The target is a peptidoglycan-binding protein from Streptomyces, possibly one domain of it.

Target sequence: MPPSPASPTAPADEPTLRRHDSGPQVVDLQRRLAQLGLWTLPQRGRFDQHLDEAVQWFQAKYGVRGDPPGVYGPATRRRLESLTS

Starting binder, a minibinder: SIEEIFLEFFALLKSKVDLEVKGIGIKGDILEIEGISKRKRKVSLLFQPMEDGSFRLWIQIVLKDGSLLNKTVKSSSMEELVEVIEKVFENN

A model of the two together, with the target as the first chain:
Amino acid sequence: MPPSPASPTAPADEPTLRRHDSGPQVVDLQRRLAQLGLWTLPQRGRFDQHLDEAVQWFQAKYGVRGDPPGVYGPATRRRLESLTS
Amino acid sequence: SIEEIFLEFFALLKSKVDLEVKGIGIKGDILEIEGISKRKRKVSLLFQPMEDGSFRLWIQIVLKDGSLLNKTVKSSSMEELVEVIEKVFENN
């Protein structure tokens, strides 16, 4: 019986992040914004008003369309990840 | 025209806010202004007219300790936006 091929290439969980969310994916967002000089506060993994406004700045400055203002959705994530590591 | 809207906003800004403009540009439908406030903070403003007749404004200031303050405002009144800029610069 042949083993089924493992397919670990399914996309990683890439949830949309927004005001009031928390967790390690919010920390990653804060870390990436910091790489661009757009986040200078602690990277505590809480999506507060400050992070909402930092995301809005990023979206406006880099011409991101397709996500609501302040919402870290697929379009915003794609653009931010293309500019950071 | 969007150019007339940008000129109106900039004129109002210069009439009411003590700002040493260091750069001005247009990217798509957004007017970008960089400068130095009266308190000597590096500041950036992004201004966008919206299709519904309102305006969006993003304010970024580099604070004395090197951290960033971001503020976002939406209003149908350019005067209200400039008043927010004035207050934010006064308080920081």

Structures and outcomes alike are computed, not measured: each change in binding reflects how a structure prediction model scores that variant's interface.

## Leu68 to phenylalanine

Rate Leu68→Phe, on the binder's fifth strand, as a modification to the starting design's binding.

Harmful, most likely, and by a large margin, so the starting design remains the running best. There, Leu68 packs against the target's Leu38 and Thr40, and its backbone hydrogen-bonds to Thr40. With Phe68 the model no longer settles on a bound arrangement, so no new contacts can be read. The larger aromatic ring may be too bulky here.

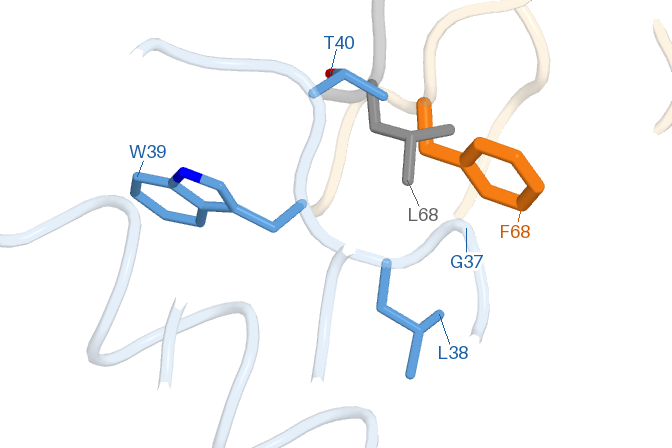
Leu68→Phe, with the old side chain in gray, the new one in orange and the target's Gly37, Leu38, Trp39 and Thr40 in blue. Throughout, dashed lines are the polar contacts of just the one model drawn; only those that persist from model to model count as bonds in the text.

## Ile30 and Gly66

Will the target be bound less tightly after Ile30→Leu/Gly66→Trp, on strands two and five?

No, about equally tightly, by prediction; the running best is unchanged. Ile30 packs on the target's Ala60, while Leu30 only grazes it. Gly66 sits at the edge of the target's Thr40, and Trp66 makes no more of it despite its size. Because the mutations come together, small opposing effects could be hidden.

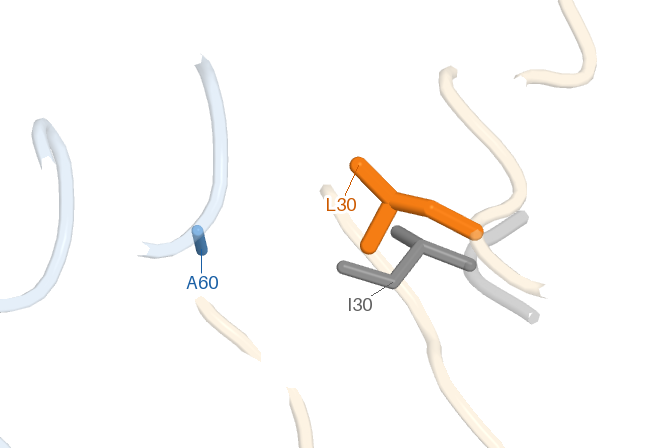
Ile30→Leu, shown beside the target's Ala60.

## Glu32 to arginine

What is the net effect on binding when the running best is altered to give the Glu32→Arg variant, on strand two?

A large net loss in predicted binding, so Glu32 stays. Glu32 forms a salt bridge with the target's Lys61. Arginine reverses the charge, and the model finds no dependable binding arrangement for this candidate. The likely reason is repulsion: two positive side chains would meet where opposite charges had paired.

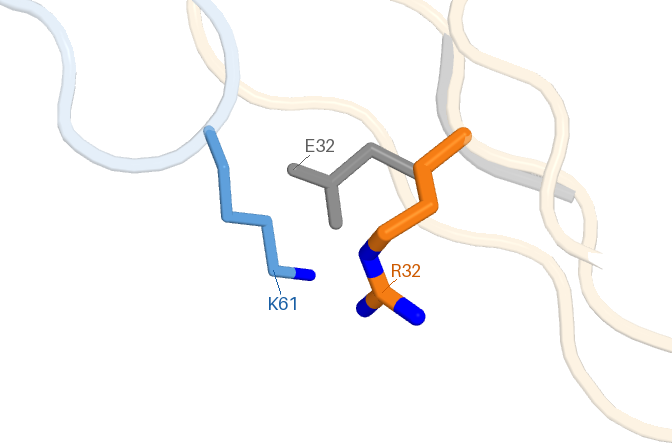
Glu32→Arg, laid onto the earlier design's pose, with the target's Lys61.

## Leu46 to alanine

How would Leu46→Ala, on strand three, change the interaction with the target?

It would weaken it severely, the model suggests, and the running best keeps its leucine. Leu46 packs on three target residues: Trp57, Ala60 and Lys61. With Ala46 the predicted complex loses its definition. Alanine is much smaller, so it probably leaves too little greasy surface to cover that patch.

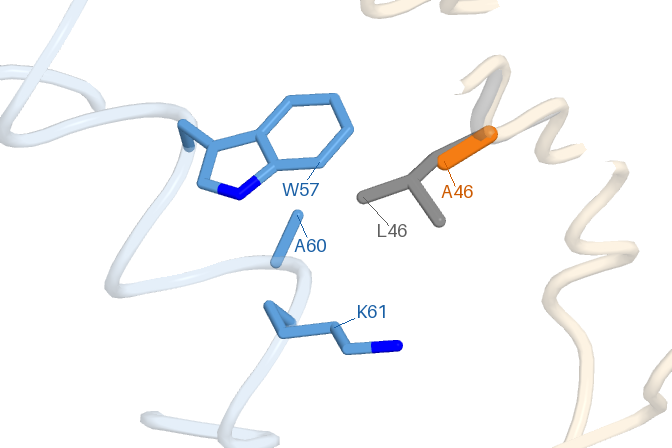
Leu46→Ala, laid onto the earlier design's pose, with the target's Trp57, Ala60 and Lys61.

## Ser44 to glutamate

How would you characterise the impact of Ser44→Glu, on strand three, on the bound state?

The bound state is predicted to be stabilised, and this candidate becomes the running best. Ser44 packs on the target's Trp57. Glu44 keeps that contact and adds a salt bridge with the target's Lys61. The gain plausibly comes from placing a negative charge near a positive one.

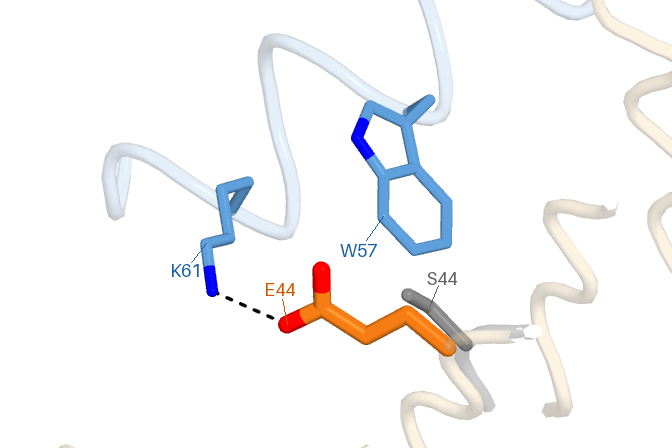
Ser44→Glu, with the target's Trp57 and Lys61.

## Lys42 and Trp58

Rate Lys42→Pro/Trp58→Asp, on strands three and four, as a modification to the running best's binding.

Harmful, most likely, and strongly so; neither mutation is carried forward. Lys42 has no steady contact with the target, and nor does Pro42. Trp58 packs on the target's Gln56, Trp57 and Ala60, whereas Asp58 keeps only Trp57. Swapping a broad aromatic side chain for a small charged one could account for the loss, but this pair alone cannot rule out a contribution from the proline.

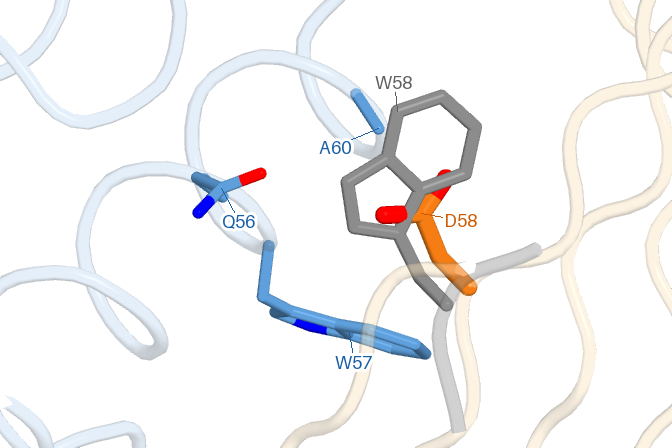
Trp58→Asp, with the target's Gln56, Trp57 and Ala60.

## Glu32 to aspartate

Will the target be bound less tightly after Glu32→Asp?

No, about equally tightly, according to the model, and the running best stands. Asp32 still forms the salt bridge with the target's Lys61, and the binder's Glu34 now forms one with it too. Aspartate is shorter than glutamate but carries the same negative charge, which seems to be what matters here.

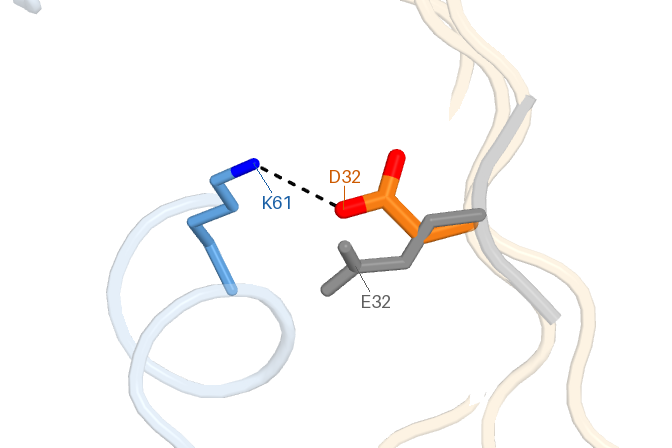
Glu32→Asp, with the target's Lys61.

## Gln60 to valine

What is the net effect on binding when the running best is altered to give the Gln60→Val variant, on strand four?

A large net loss in predicted binding, so Gln60 is retained. Gln60 packs on the target's Trp57. With Val60 the model cannot place the binder reliably. Valine is shorter and lacks glutamine's polar end, and either difference might matter; the single contact lost doesn't fully explain so large a drop.

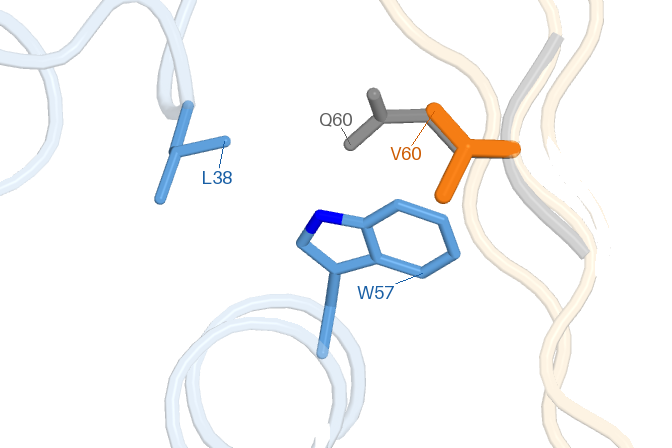
Gln60→Val, laid onto the earlier design's pose, with the target's Leu38 and Trp57.

## Glu44 to valine

How would Glu44→Val, at the position that was serine in the starting design, change the interaction with the target?

It would weaken it greatly, by prediction, and Glu44 remains. Glu44 packs on the target's Trp57 and pairs with its Lys61; Val44 yields no trustworthy bound arrangement. Losing the negative charge is only part of any explanation, since Ser44 had no charge either and still gave a defined interface. Valine's greasy side chain may itself be unwelcome here.

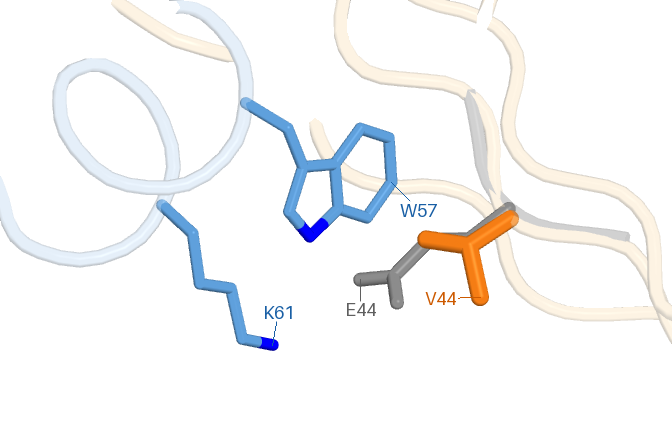
Glu44→Val, with the target's Trp57 and Lys61.

## Lys42 to proline

How would you characterise the impact of Lys42→Pro, made on its own, on the bound state?

The bound state is essentially unaltered, the model predicts, and the running best does not change. Neither Lys42 nor Pro42 steadily touches the target, which fits the flat result. It also clarifies the earlier pair: with the proline tolerated alone, that large loss points to Trp58→Asp.

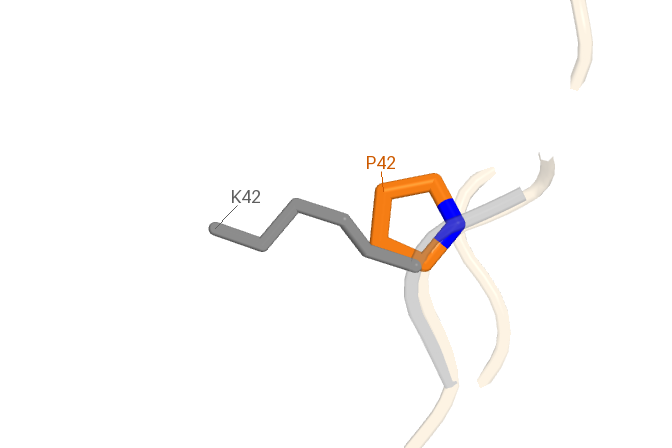
Lys42→Pro, with no target residue close enough to be drawn.

## Leu46 to tyrosine

Rate Leu46→Tyr as a modification to the running best's binding.

Harmful, most likely, again by a wide margin, so Leu46 holds its place. The leucine's contacts with the target's Trp57, Ala60 and Lys61 have no readable replacement, because the predicted complex becomes uncertain. Tyrosine is larger and carries a polar hydroxyl. As alanine also fails here, the site appears to want a greasy side chain of about leucine's size.

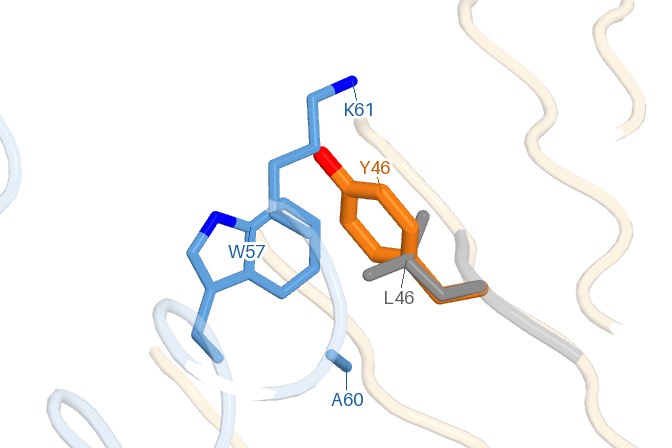
Leu46→Tyr, laid onto the earlier design's pose, with the target's Trp57, Ala60 and Lys61.

## Asn70 to tyrosine

Will the target be bound less tightly after Asn70→Tyr, on strand five?

No, more tightly, by prediction, and Tyr70 joins the running best. Asn70 packs only on the target's Glu53. Tyr70 keeps that contact, adds Ala54 and Trp57, and its side chain hydrogen-bonds to the backbone of the target's Leu38. A large side chain that is both aromatic and polar probably suits this mixed surface better than a small polar one.

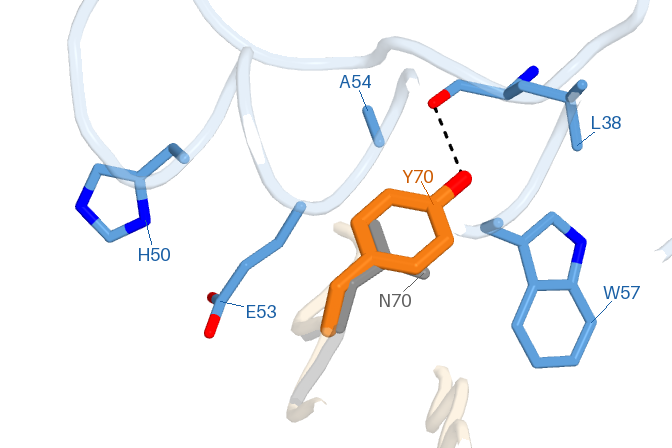
Asn70→Tyr, with the target's Leu38, His50, Glu53, Ala54 and Trp57.

## Asn91 to serine

What is the net effect on binding when the running best is altered to give the Asn91→Ser variant, on the binder's second helix?

No net effect is expected, and Asn91 stays. Neither residue has a steady contact with the target. Exchanging one small polar side chain for another away from the interface gives the model little reason to change its estimate.

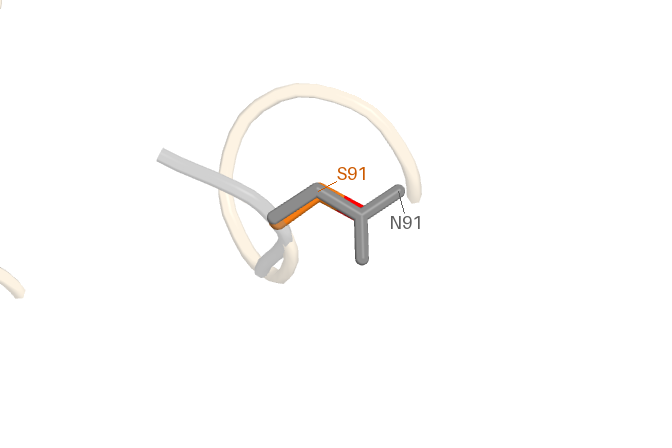
Asn91→Ser, with no target residue close enough to be drawn.

## Thr72 and Val73

How would Thr72→Ala/Val73→Ala, neighbours on strand five, change the interaction with the target?

It would strengthen it, the model predicts, and both mutations enter the running best. Thr72 packs on the target's Gln56; Ala72 instead makes a backbone hydrogen bond to the target's Glu53. Elsewhere, the binder's Trp58 gains a hydrogen bond to Gln56. Position 73 has no steady target contact before or after. The new hydrogen bonds may explain the gain, but the two mutations were not tested apart, so neither can claim it.

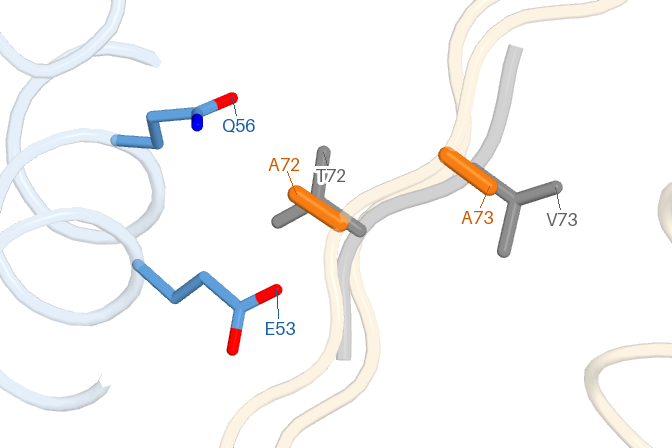
Thr72→Ala/Val73→Ala, with the target's Glu53 and Gln56.

## Trp58 to leucine

How would you characterise the impact of Trp58→Leu on the bound state?

The bound state is predicted to be about as stable as before, so the running best keeps Trp58. Leu58 still packs on the target's Gln56 and Trp57 but loses Ala60 and the hydrogen bond to Gln56. The binder's Leu46 also lets go of Lys61, while its Ala72 now packs on Glu53. Leucine is smaller but still greasy, which may be enough here.

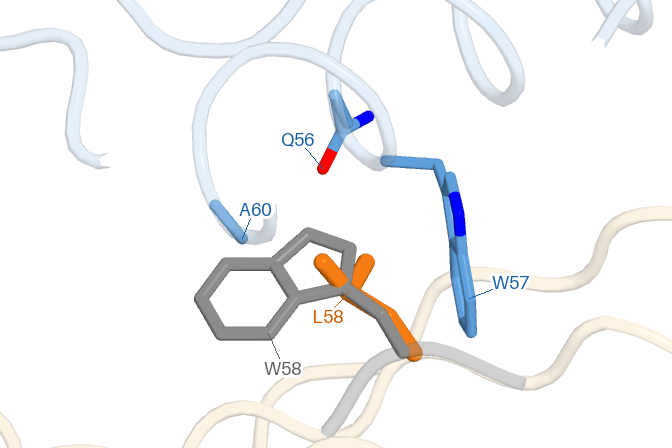
Trp58→Leu, with the target's Gln56, Trp57 and Ala60.

## Glu51 and Trp58

Rate Glu51→Ser/Trp58→Tyr, in a loop and on strand four, as a modification to the running best's binding.

Neutral, most likely; neither mutation is adopted. Tyr58 keeps the packing on the target's Gln56, Trp57 and Ala60 but loses the hydrogen bond to Gln56. Position 51 has no steady target contact either way, and the binder's Arg56 newly packs on the target's Pro69. Tyrosine's aromatic ring plausibly preserves most of what tryptophan offers, though the paired change leaves some doubt.

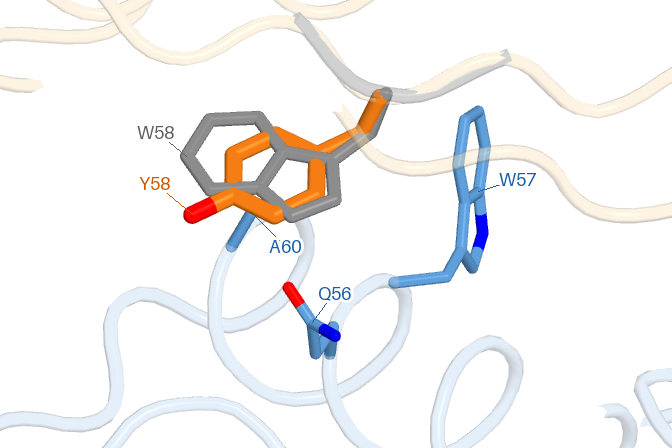
Trp58→Tyr, with the target's Gln56, Trp57 and Ala60.

## Which design comes out on top, and what does the target want?

The overall best carries Ser44→Glu, Asn70→Tyr and Thr72→Ala/Val73→Ala, and is predicted to bind far better than the starting design.

Final binder: SIEEIFLEFFALLKSKVDLEVKGIGIKGDILEIEGISKRKRKVELLFQPMEDGSFRLWIQIVLKDGSLLYKAAKSSSMEELVEVIEKVFENN

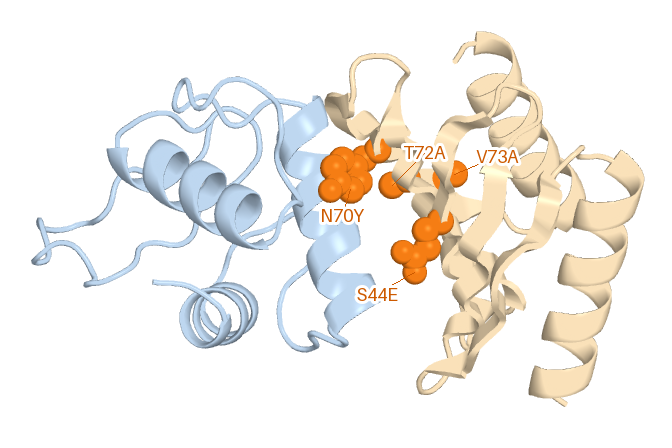
The whole final complex, with the target in pale blue, the binder in pale orange and the side chains that differ from the start as orange spheres.

The predictions favor a binder that covers the target's Trp57 and Ala60 and answers the positive charge of Lys61. Position 46 carries much of this and seems to need leucine, since both a smaller and a larger residue fail. Position 58 accepts tryptophan, leucine and probably tyrosine, so a sizeable greasy or aromatic side chain suits it; aspartate is best avoided.

Negative charge belongs at positions 32 and 44, facing Lys61. At 32, aspartate serves as well as glutamate, but arginine does not. At 44, glutamate is favored over serine, and valine should be avoided.

Toward the target's Leu38 and Thr40, position 68 favors leucine over phenylalanine. Position 70 favors tyrosine, which reaches from Leu38 to Trp57. Glutamine is the safer choice over valine at 60. Alanines at 72 and 73 help as a pair, with their separate shares unknown. Positions 42 and 91, away from the interface, offer little to gain from the changes tried.